# Reshaping a minibinder against a bacterial peroxiredoxin

The starting design was a 91-residue minibinder that laid its third and fourth helices against a glutathione-dependent peroxiredoxin from Alphaproteobacteria. All structures and outcomes here came from computation, not from experiment.

Target sequence: MTISLGDTLPSVTLFTKNENEVQKFDLSKWSLNKKVVFFFVPGAFTQTCSKQHLPGFVSKRDEFAKKGVDAVACISVNDPHVMLAWGHQSGAIGKIEMLSDPKAEFATALGTVKDFGQPLGIRSKRCGFVTEGGLITYLHIEEPGELSGSSAIEMLAALSC

Starting binder: SDKAVEREYKSMSPEDKAFVEKNLKKFKKVEKDLEKALKFLRKVSKAIKKIEAAGGKNPSKKQRRQLRRLRVLKHIVAKRTLRRIRRLRAQ

Modelled complex:
């Protein structure tokens, strides 16, 4: 029951936070008229996510825009307060949408949900996907310990005209 | 891929080809309305996932036939919908 190429984004509510409040984020509506690059990480502030994965997208954000990408979104099961703080620490604010899936509803709908056990709990496998008008046109779900097809470098390369 | 889908279509029974064509006629009626086209695609994807869940790792012969024709339909509908999205975006 895993998402595949040609699927549409599931109808789920994510969350984001600005300086004042936590807000509901309607993923399907937001994506409808956009080309969006997504990456789902197992956890904010964790080693690979903080040292490699998110920084890759931050540094290449303008290159994605040159490929016609309207937005880049990072998703994690961490709550919106954590995602905002991580966005600030990583220099991602204003560049990357920092989205929260706190009940793993999006990860579950994608089929990427995984129990990492204690001390990490229910999270998502690392993955990257691209949508155009909510339609999935690229998808890579990482094997444990890998950062390959969901990396900024590889996703940018996959967006050739 | 387009080539893989073409091979699947050519190998299908006349009944399965008729299933695909019947549903493409239904899709054509809504294709120009992007939200209706996306809704159609979601219904096809949901049908595929329901059969995948029921069959697990060892789907029956009937389930494999149903999946093949639905996956061909999904590919065609998704490709046409993407083409529509891209045309609207280029305006």
């Amino acid at each position: 029951m895993t998402i595949s190429l040609g699927d549409t984004l599931p109808s789920v509510t994510l969350f984001t936070k600005n300086e004042n409040e936590v807000q509901k984020f309607d993923l399907s509506k937001w994506s409808l008229n956009k080309k969006v690059v997504f990456f789902f990480v197992p956890g904010a502030f964790t080693q690979t996510c903080s040292k490699q994965h998110l920084p890759g997208f931050v540094s290449k954000r303008d290159e994605f825009a040159k490929k016609g990408v309207d937005a880049v979104a990072c998703i994690s099961v961490n709550d919106p307060h954590v995602m905002l703080a991580w966005g600030h620490q990583s220099g991602a604010i204003g560049k990357i949408e920092m989205l929260s899936d706190p009940k793993a509803e999006f990860a579950t709908a994608l089929g990427t949900v995984k129990d990492f056990g204690q001390p990490l709990g229910i999270r998502s496998k690392r993955c990257g996907f691209v949508t155009e008008g909510g339609l999935i046109t690229y998808l890579h779900i990482e094997e444990p310990g890998e950062l390959s097809g969901s990396s900024a470098i590889e996703m940018l390369a996959a967006l050739s005209c | 891929s387009d080539k893989a889908v073409e091979r699947e279509y050519k190998s299908m029974s006349p009944e399965d080809k008729a299933f695909v064509e019947k549903n493409l006629k239904k899709f054509k009626k809504v294709e120009k309305d992007l939200e209706k086209a996306l809704k159609f695609l979601r219904k096809v994807s949901k049908a595929i996932k329901k059969i995948e869940a029921a069959g697990g790792k060892n789907p029956s012969k009937k389930q494999r036939r149903q999946l093949r024709r639905l996956r061909v339909l999904k590919h065609i509908v998704a490709k046409r919908t993407l083409r529509r999205i891209r045309r609207l975006r280029a305006q």

Helix 3 rested on the target's Thr8 and Leu32 and made polar contacts with its Asp7. Helix 4 ran from the target's N-terminal loop, across Leu135 and Glu132, to Asp70. Each variant was built on the incumbent, the best design so far, and its replacements were carried forward only if it improved on that design.

## Leu38Gln

In helix 3, binder Leu38 only grazed the target's Thr8, Leu32 and Gly133. Against the target, Leu38Gln made for a worse predicted binder.

Glutamine hydrogen-bonded to the Gly133 backbone, but binder Glu35 and Leu41 lost their packing. The new bond probably could not repay that loss.

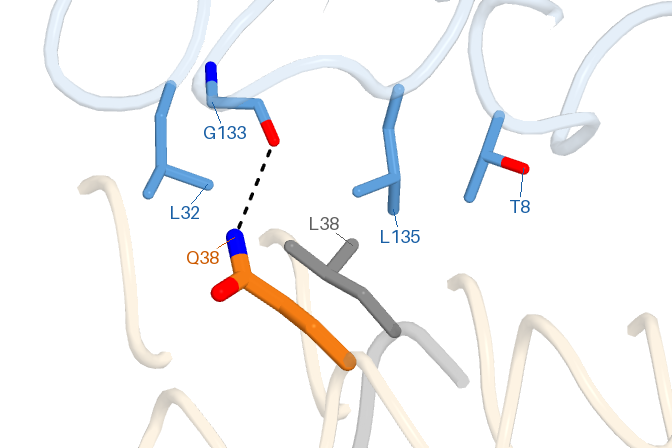
Leu38Gln, with the old side chain in gray, the new one in orange, and target Thr8, Leu32, Gly133 and Leu135 in blue. Only one of the repeated predictions is pictured each time, with dashes for its possible hydrogen bonds; the text counts only contacts that most of the models share.

## Lys74Asn

In helix 4, binder Lys74 formed a salt bridge with target Asp7, hydrogen-bonded to Ser4 and lay against Gly6. The computed effect of Lys74Asn on binding was negative.

Asparagine made no lasting contact, presumably because it was too short to reach the loop and had no charge to attract Asp7.

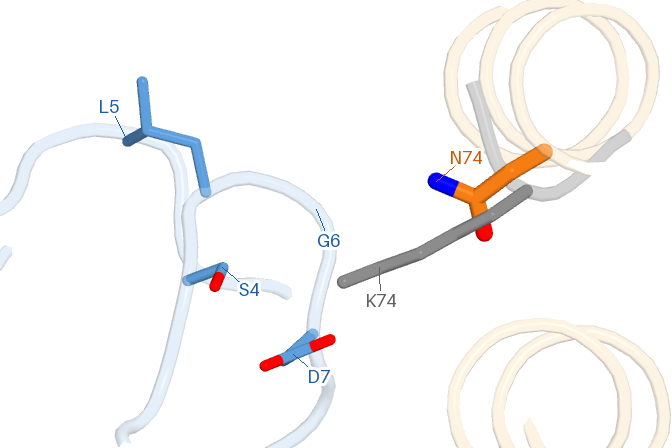
Lys74Asn beside target Ser4, Gly6 and Asp7.

## Leu38Gln + Leu41Ile

This variant revisited the lightly engaged Leu38 and also changed binder Leu41, which rested on target Thr8. The pair was expected to weaken the complex.

Gln38 again bonded to the Gly133 backbone, now also pressing on Thr8 and Leu32, and Ile41 stayed on Thr8. However, binder Arg42 and Lys74 lost contacts. Given its earlier result, glutamine was the likelier cause.

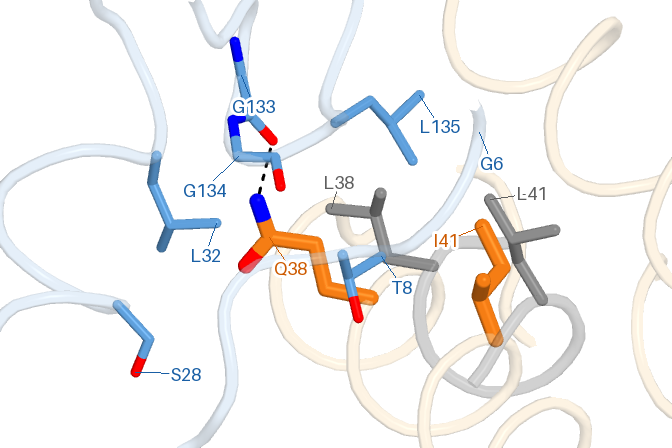
Leu38Gln + Leu41Ile near target Thr8, Leu32 and Gly133.

## Ile85Trp

Binder Ile85, in helix 4, sat against target Glu132 and Gly133. With Ile85Trp, the binder was predicted to bind better, and this variant became the incumbent.

Tryptophan kept those contacts, reached target Lys34 and Lys35, and hydrogen-bonded to the Leu32 backbone. Binder Leu34, Leu38 and Thr81 gained packing too. The indole likely suited this spot by offering both a broad face to the lysines and an NH to a backbone carbonyl.

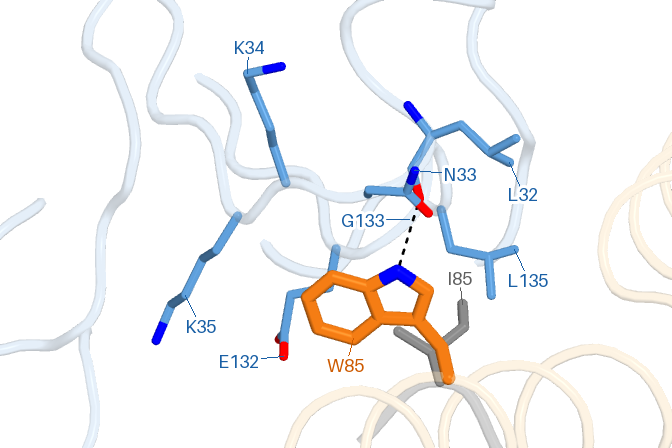
Ile85Trp among target Leu32, Lys34, Lys35, Glu132 and Gly133.

## Arg42Lys + Trp85Leu

Binder Arg42, in helix 3, brushed target Thr8 and Leu9, while Trp85 spanned the patch around Lys35 and Glu132. In silico, the double variant's affinity declined relative to the incumbent.

Lys42 stayed peripheral. Leu85 touched only Gly133 and Leu135, without the hydrogen bond, and helix 3 lost some packing. Removing the indole probably did the harm, though neither replacement was tested alone.

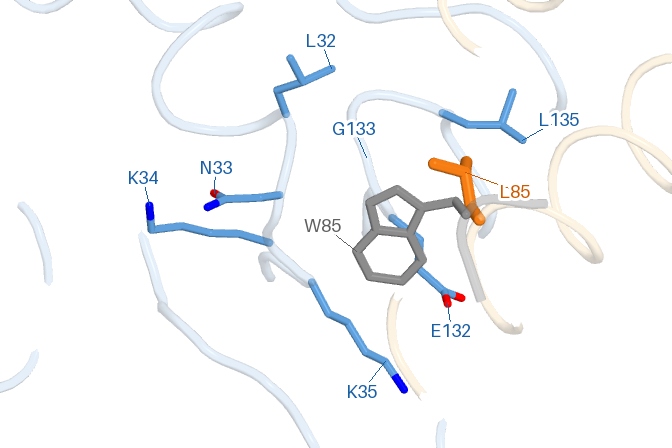
Trp85Leu with target Leu32, Lys34, Lys35, Gly133 and Leu135.

## Ala78Phe

Binder Ala78, in helix 4, touched only target Gly6. Ala78Phe made for a better binder in the prediction and joined Trp85 in the incumbent.

The ring extended from Gly6 to Leu135 and Ile136. Covering this hydrophobic stretch of strand apparently outweighed two losses: binder Lys74's hydrogen bond to Ser4 and Leu41's contact with Leu135.

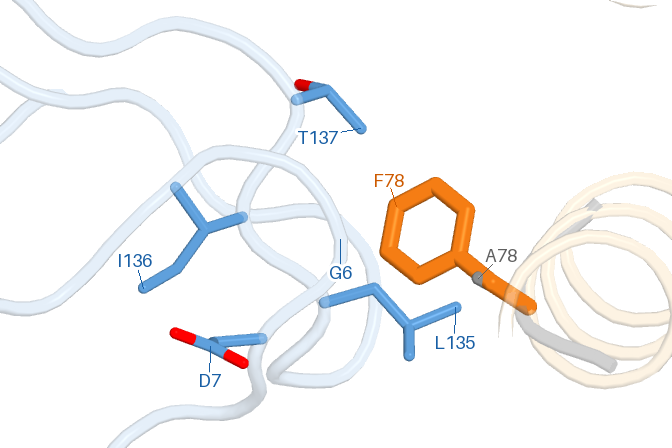
Ala78Phe against target Gly6, Leu135 and Ile136.

## Arg89Glu

Near the end of helix 4, binder Arg89 made a salt bridge with target Asp70 and a hydrogen bond to the Gly68 backbone. The modelled effect of Arg89Glu on binding was negative.

Both interactions vanished, and the new carboxylate sat close to Asp70, where it was probably repelled.

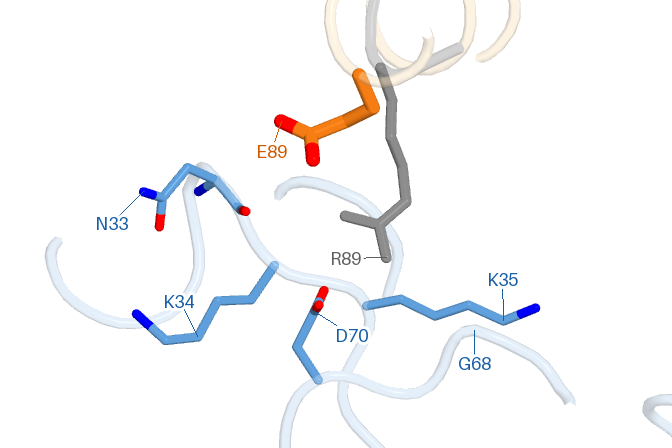
Arg89Glu near target Gly68 and Asp70.

## Lys74Gln + Trp85Leu

Binder Lys74 still paired with target Asp7, and Trp85 still bonded to the Leu32 backbone. Replacing both was expected to weaken the complex greatly.

Gln74 scarcely reached Asp7, Leu85 contacted only Leu135, and binder Phe78 traded target Ile136 for Thr137. The large drop plausibly came from loosening two separate anchors at once.

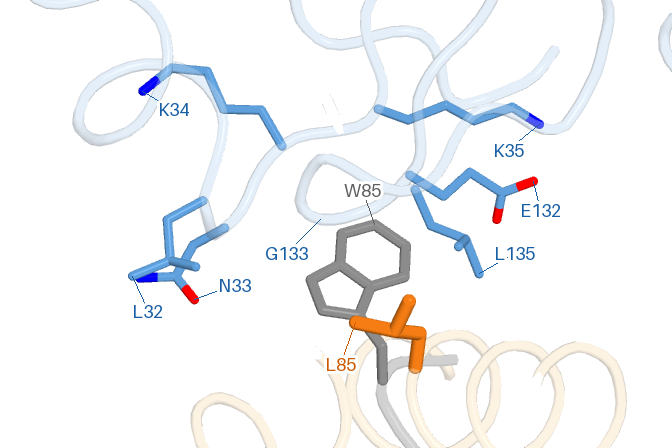
Trp85Leu, one of the paired replacements, near target Leu32, Lys35, Glu132 and Leu135.

## Thr81Ala

Binder Thr81, in helix 4, leaned on target Leu135. With Thr81Ala, the binder was predicted to bind about equally well, so the incumbent stayed.

Alanine kept the contact, suggesting that a methyl group sufficed here.

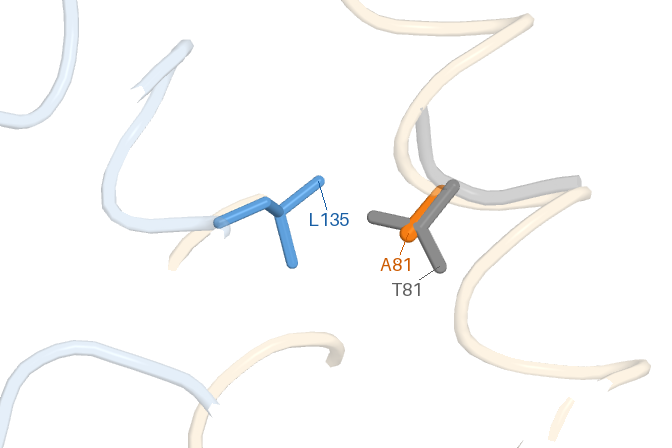
Thr81Ala beside target Leu135.

## Leu82Glu

Binder Leu82, in helix 4, nestled among target Glu132, Leu135 and Thr137. In silico, the Leu82Glu variant's affinity fell far below the incumbent's.

Glutamate retained packing only with Thr137 and brought its negative charge close to Glu132. Binder Phe78 also slipped off Ile136, and Trp85 lost its hydrogen bond. Repulsion in the middle of the interface likely unsettled the neighbors on both sides.

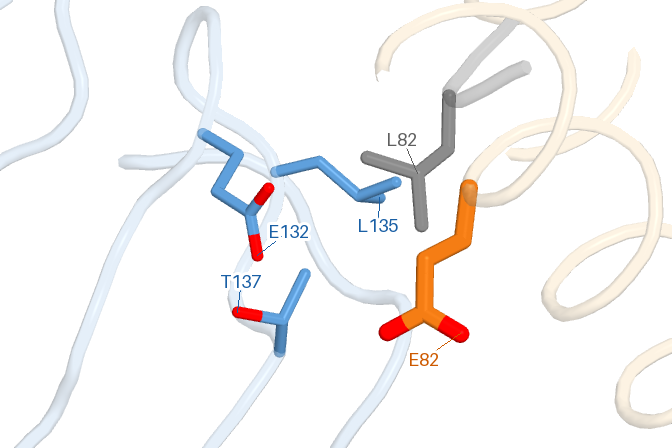
Leu82Glu among target Glu132, Leu135 and Thr137.

## Arg86Glu

One helical turn along, binder Arg86 formed a salt bridge with target Glu132. The predicted effect of Arg86Glu on binding was negative.

Glu86 remained near Glu132, presumably turning attraction into repulsion.

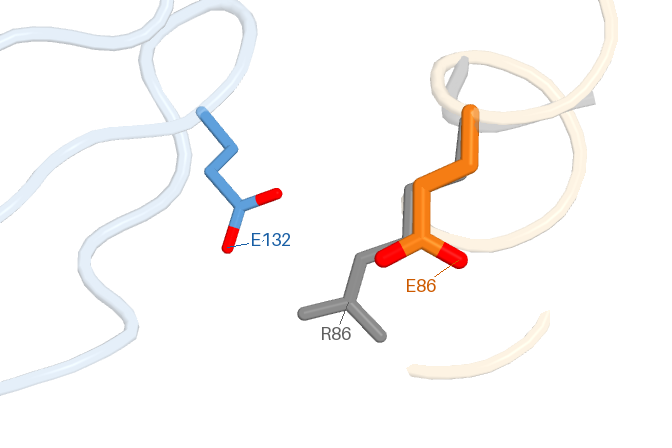
Arg86Glu facing target Glu132.

## Leu34Val + Leu82Asn

Binder Leu34, in helix 3, touched target Leu32, while Leu82 covered Glu132, Leu135 and Thr137. Together, the replacements were expected to weaken the complex.

Val34 lost steady contact. Asn82 hydrogen-bonded to Glu132 but gave up leucine's packing. Reduced hydrophobic contact was the likely cost, though each site's share was unclear.

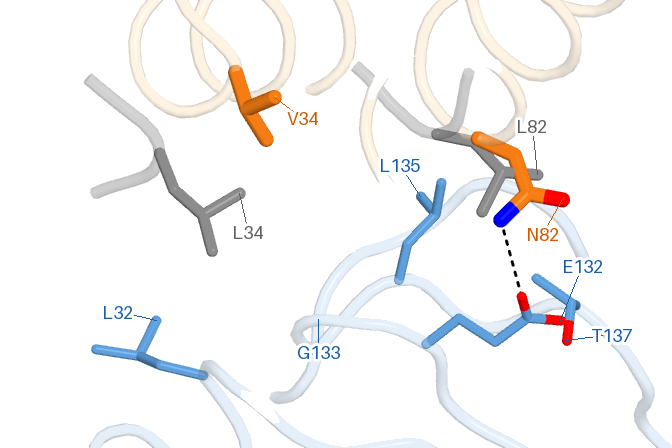
Leu34Val + Leu82Asn with target Leu32, Glu132, Leu135 and Thr137.

## Lys49Arg

Binder Lys49, in helix 3, lay against target Met1 and formed a salt bridge with Asp7. In silico, the Lys49Arg variant's affinity was on par with the incumbent's, and lysine stayed.

Arginine kept only the Met1 contact, so this particular salt bridge seemed dispensable.

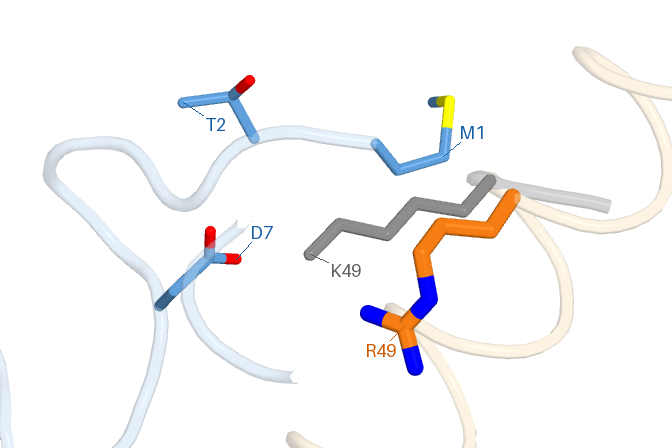
Lys49Arg near target Met1, Thr2 and Asp7.

## Leu34Val + Arg86Lys

Binder Leu34 met target Leu32, and binder Arg86 paired with target Glu132. With both replaced, the binder was predicted to bind worse.

Lys86 preserved the salt bridge, whereas Val34 again fell short of Leu32. That pointed to the shorter valine, without proving it responsible.

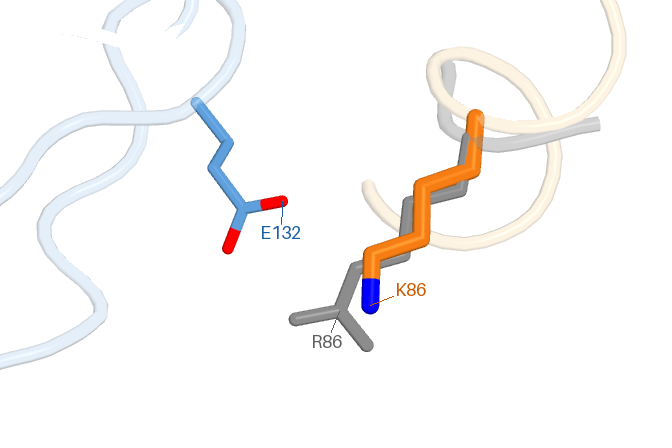
Arg86Lys beside target Glu132.

## Phe78Ile

Binder Phe78 bridged target Gly6, Leu135 and Ile136. Phe78Ile made for a worse modelled binder.

Like the original alanine, isoleucine touched only Gly6, and binder Lys74 lost its own contact there. The position appeared to need reach as well as hydrophobicity.

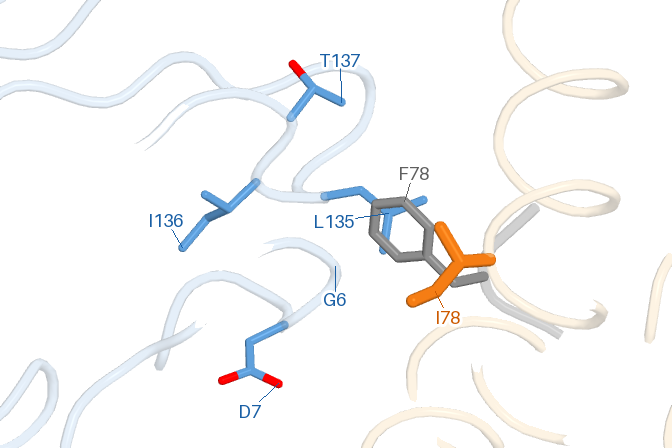
Phe78Ile with target Gly6, Leu135 and Ile136.

## Leu41Ile + Arg42Lys

In the incumbent, binder Leu41 and Arg42 both rested on target Thr8. The computed effect of the pair on binding was positive, and both replacements were carried forward.

Ile41 stayed on Thr8, while Lys42 merely skimmed Thr8 through Ser11. These contacts did not explain the gain. Each replacement had earlier appeared in a losing pair, a reminder that a combination says little about its individual members.

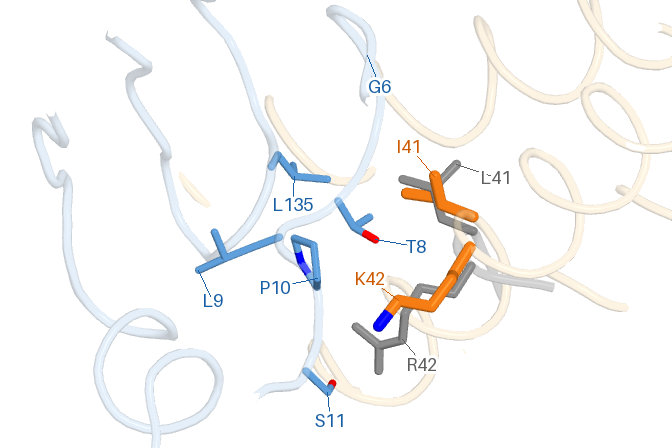
Leu41Ile + Arg42Lys along target Thr8, Leu9, Pro10 and Ser11.

## Arg86Tyr

Binder Arg86 still held its salt bridge to target Glu132. Arg86Tyr was expected to leave the complex about as strong as before, and was not adopted.

Tyrosine lay against Glu132 and hydrogen-bonded to it, apparently making up for the lost charge pair.

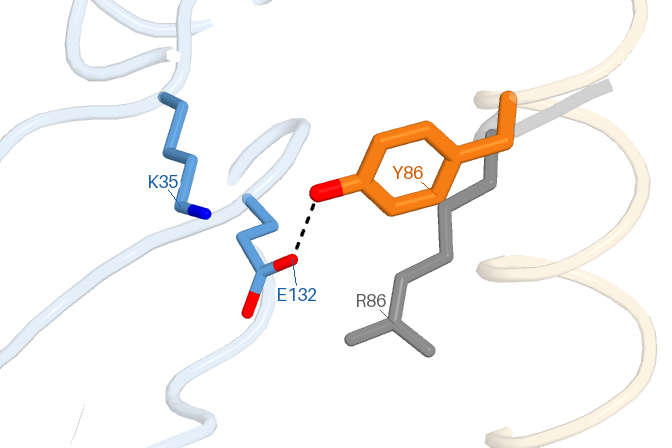
Arg86Tyr near target Lys35 and Glu132.

## The final design

The best design carried Leu41Ile + Arg42Lys + Ala78Phe + Ile85Trp. It was predicted to bind far better than the start, with a confidently modelled interface.

Final binder: SDKAVEREYKSMSPEDKAFVEKNLKKFKKVEKDLEKALKFIKKVSKAIKKIEAAGGKNPSKKQRRQLRRLRVLKHIVFKRTLRRWRRLRAQ

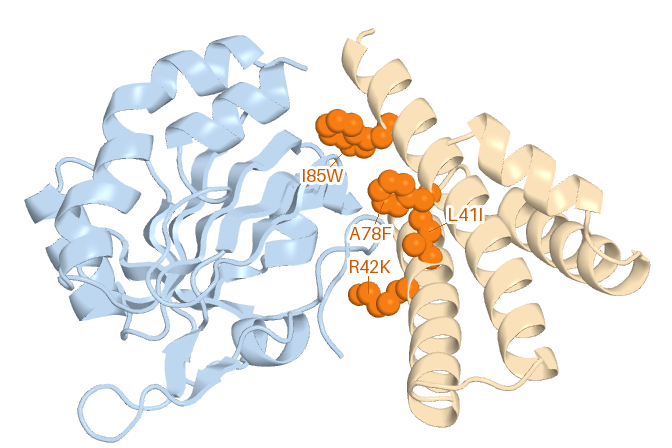
The final complex, with the target in pale blue, the binder in pale orange and the changed side chains as orange spheres.

## What this target wants

The predictions favored a hydrophobic core on binder helix 4: phenylalanine at 78 to reach target Leu135 and Ile136, leucine at 82, and tryptophan at 85 to cover target Lys34 and Lys35 while bonding to the Leu32 backbone. Around it, they favored positive side chains at 74 and 89, facing target Asp7 and Asp70. Position 86 accepted arginine or tyrosine as a partner for target Glu132, while 81 tolerated alanine and 49 arginine. On helix 3, the preferred set was leucine at 34 and 38, with Ile41 and Lys42 as a pair.

The predictions disfavored acidic residues at 82, 86 and 89, where they faced the target's own carboxylates. They also went against variants that shrank the aromatic side chains, shortened residues 34 or 74, or exchanged the leucine at 38 or 82 for a polar amide, even when that added a hydrogen bond.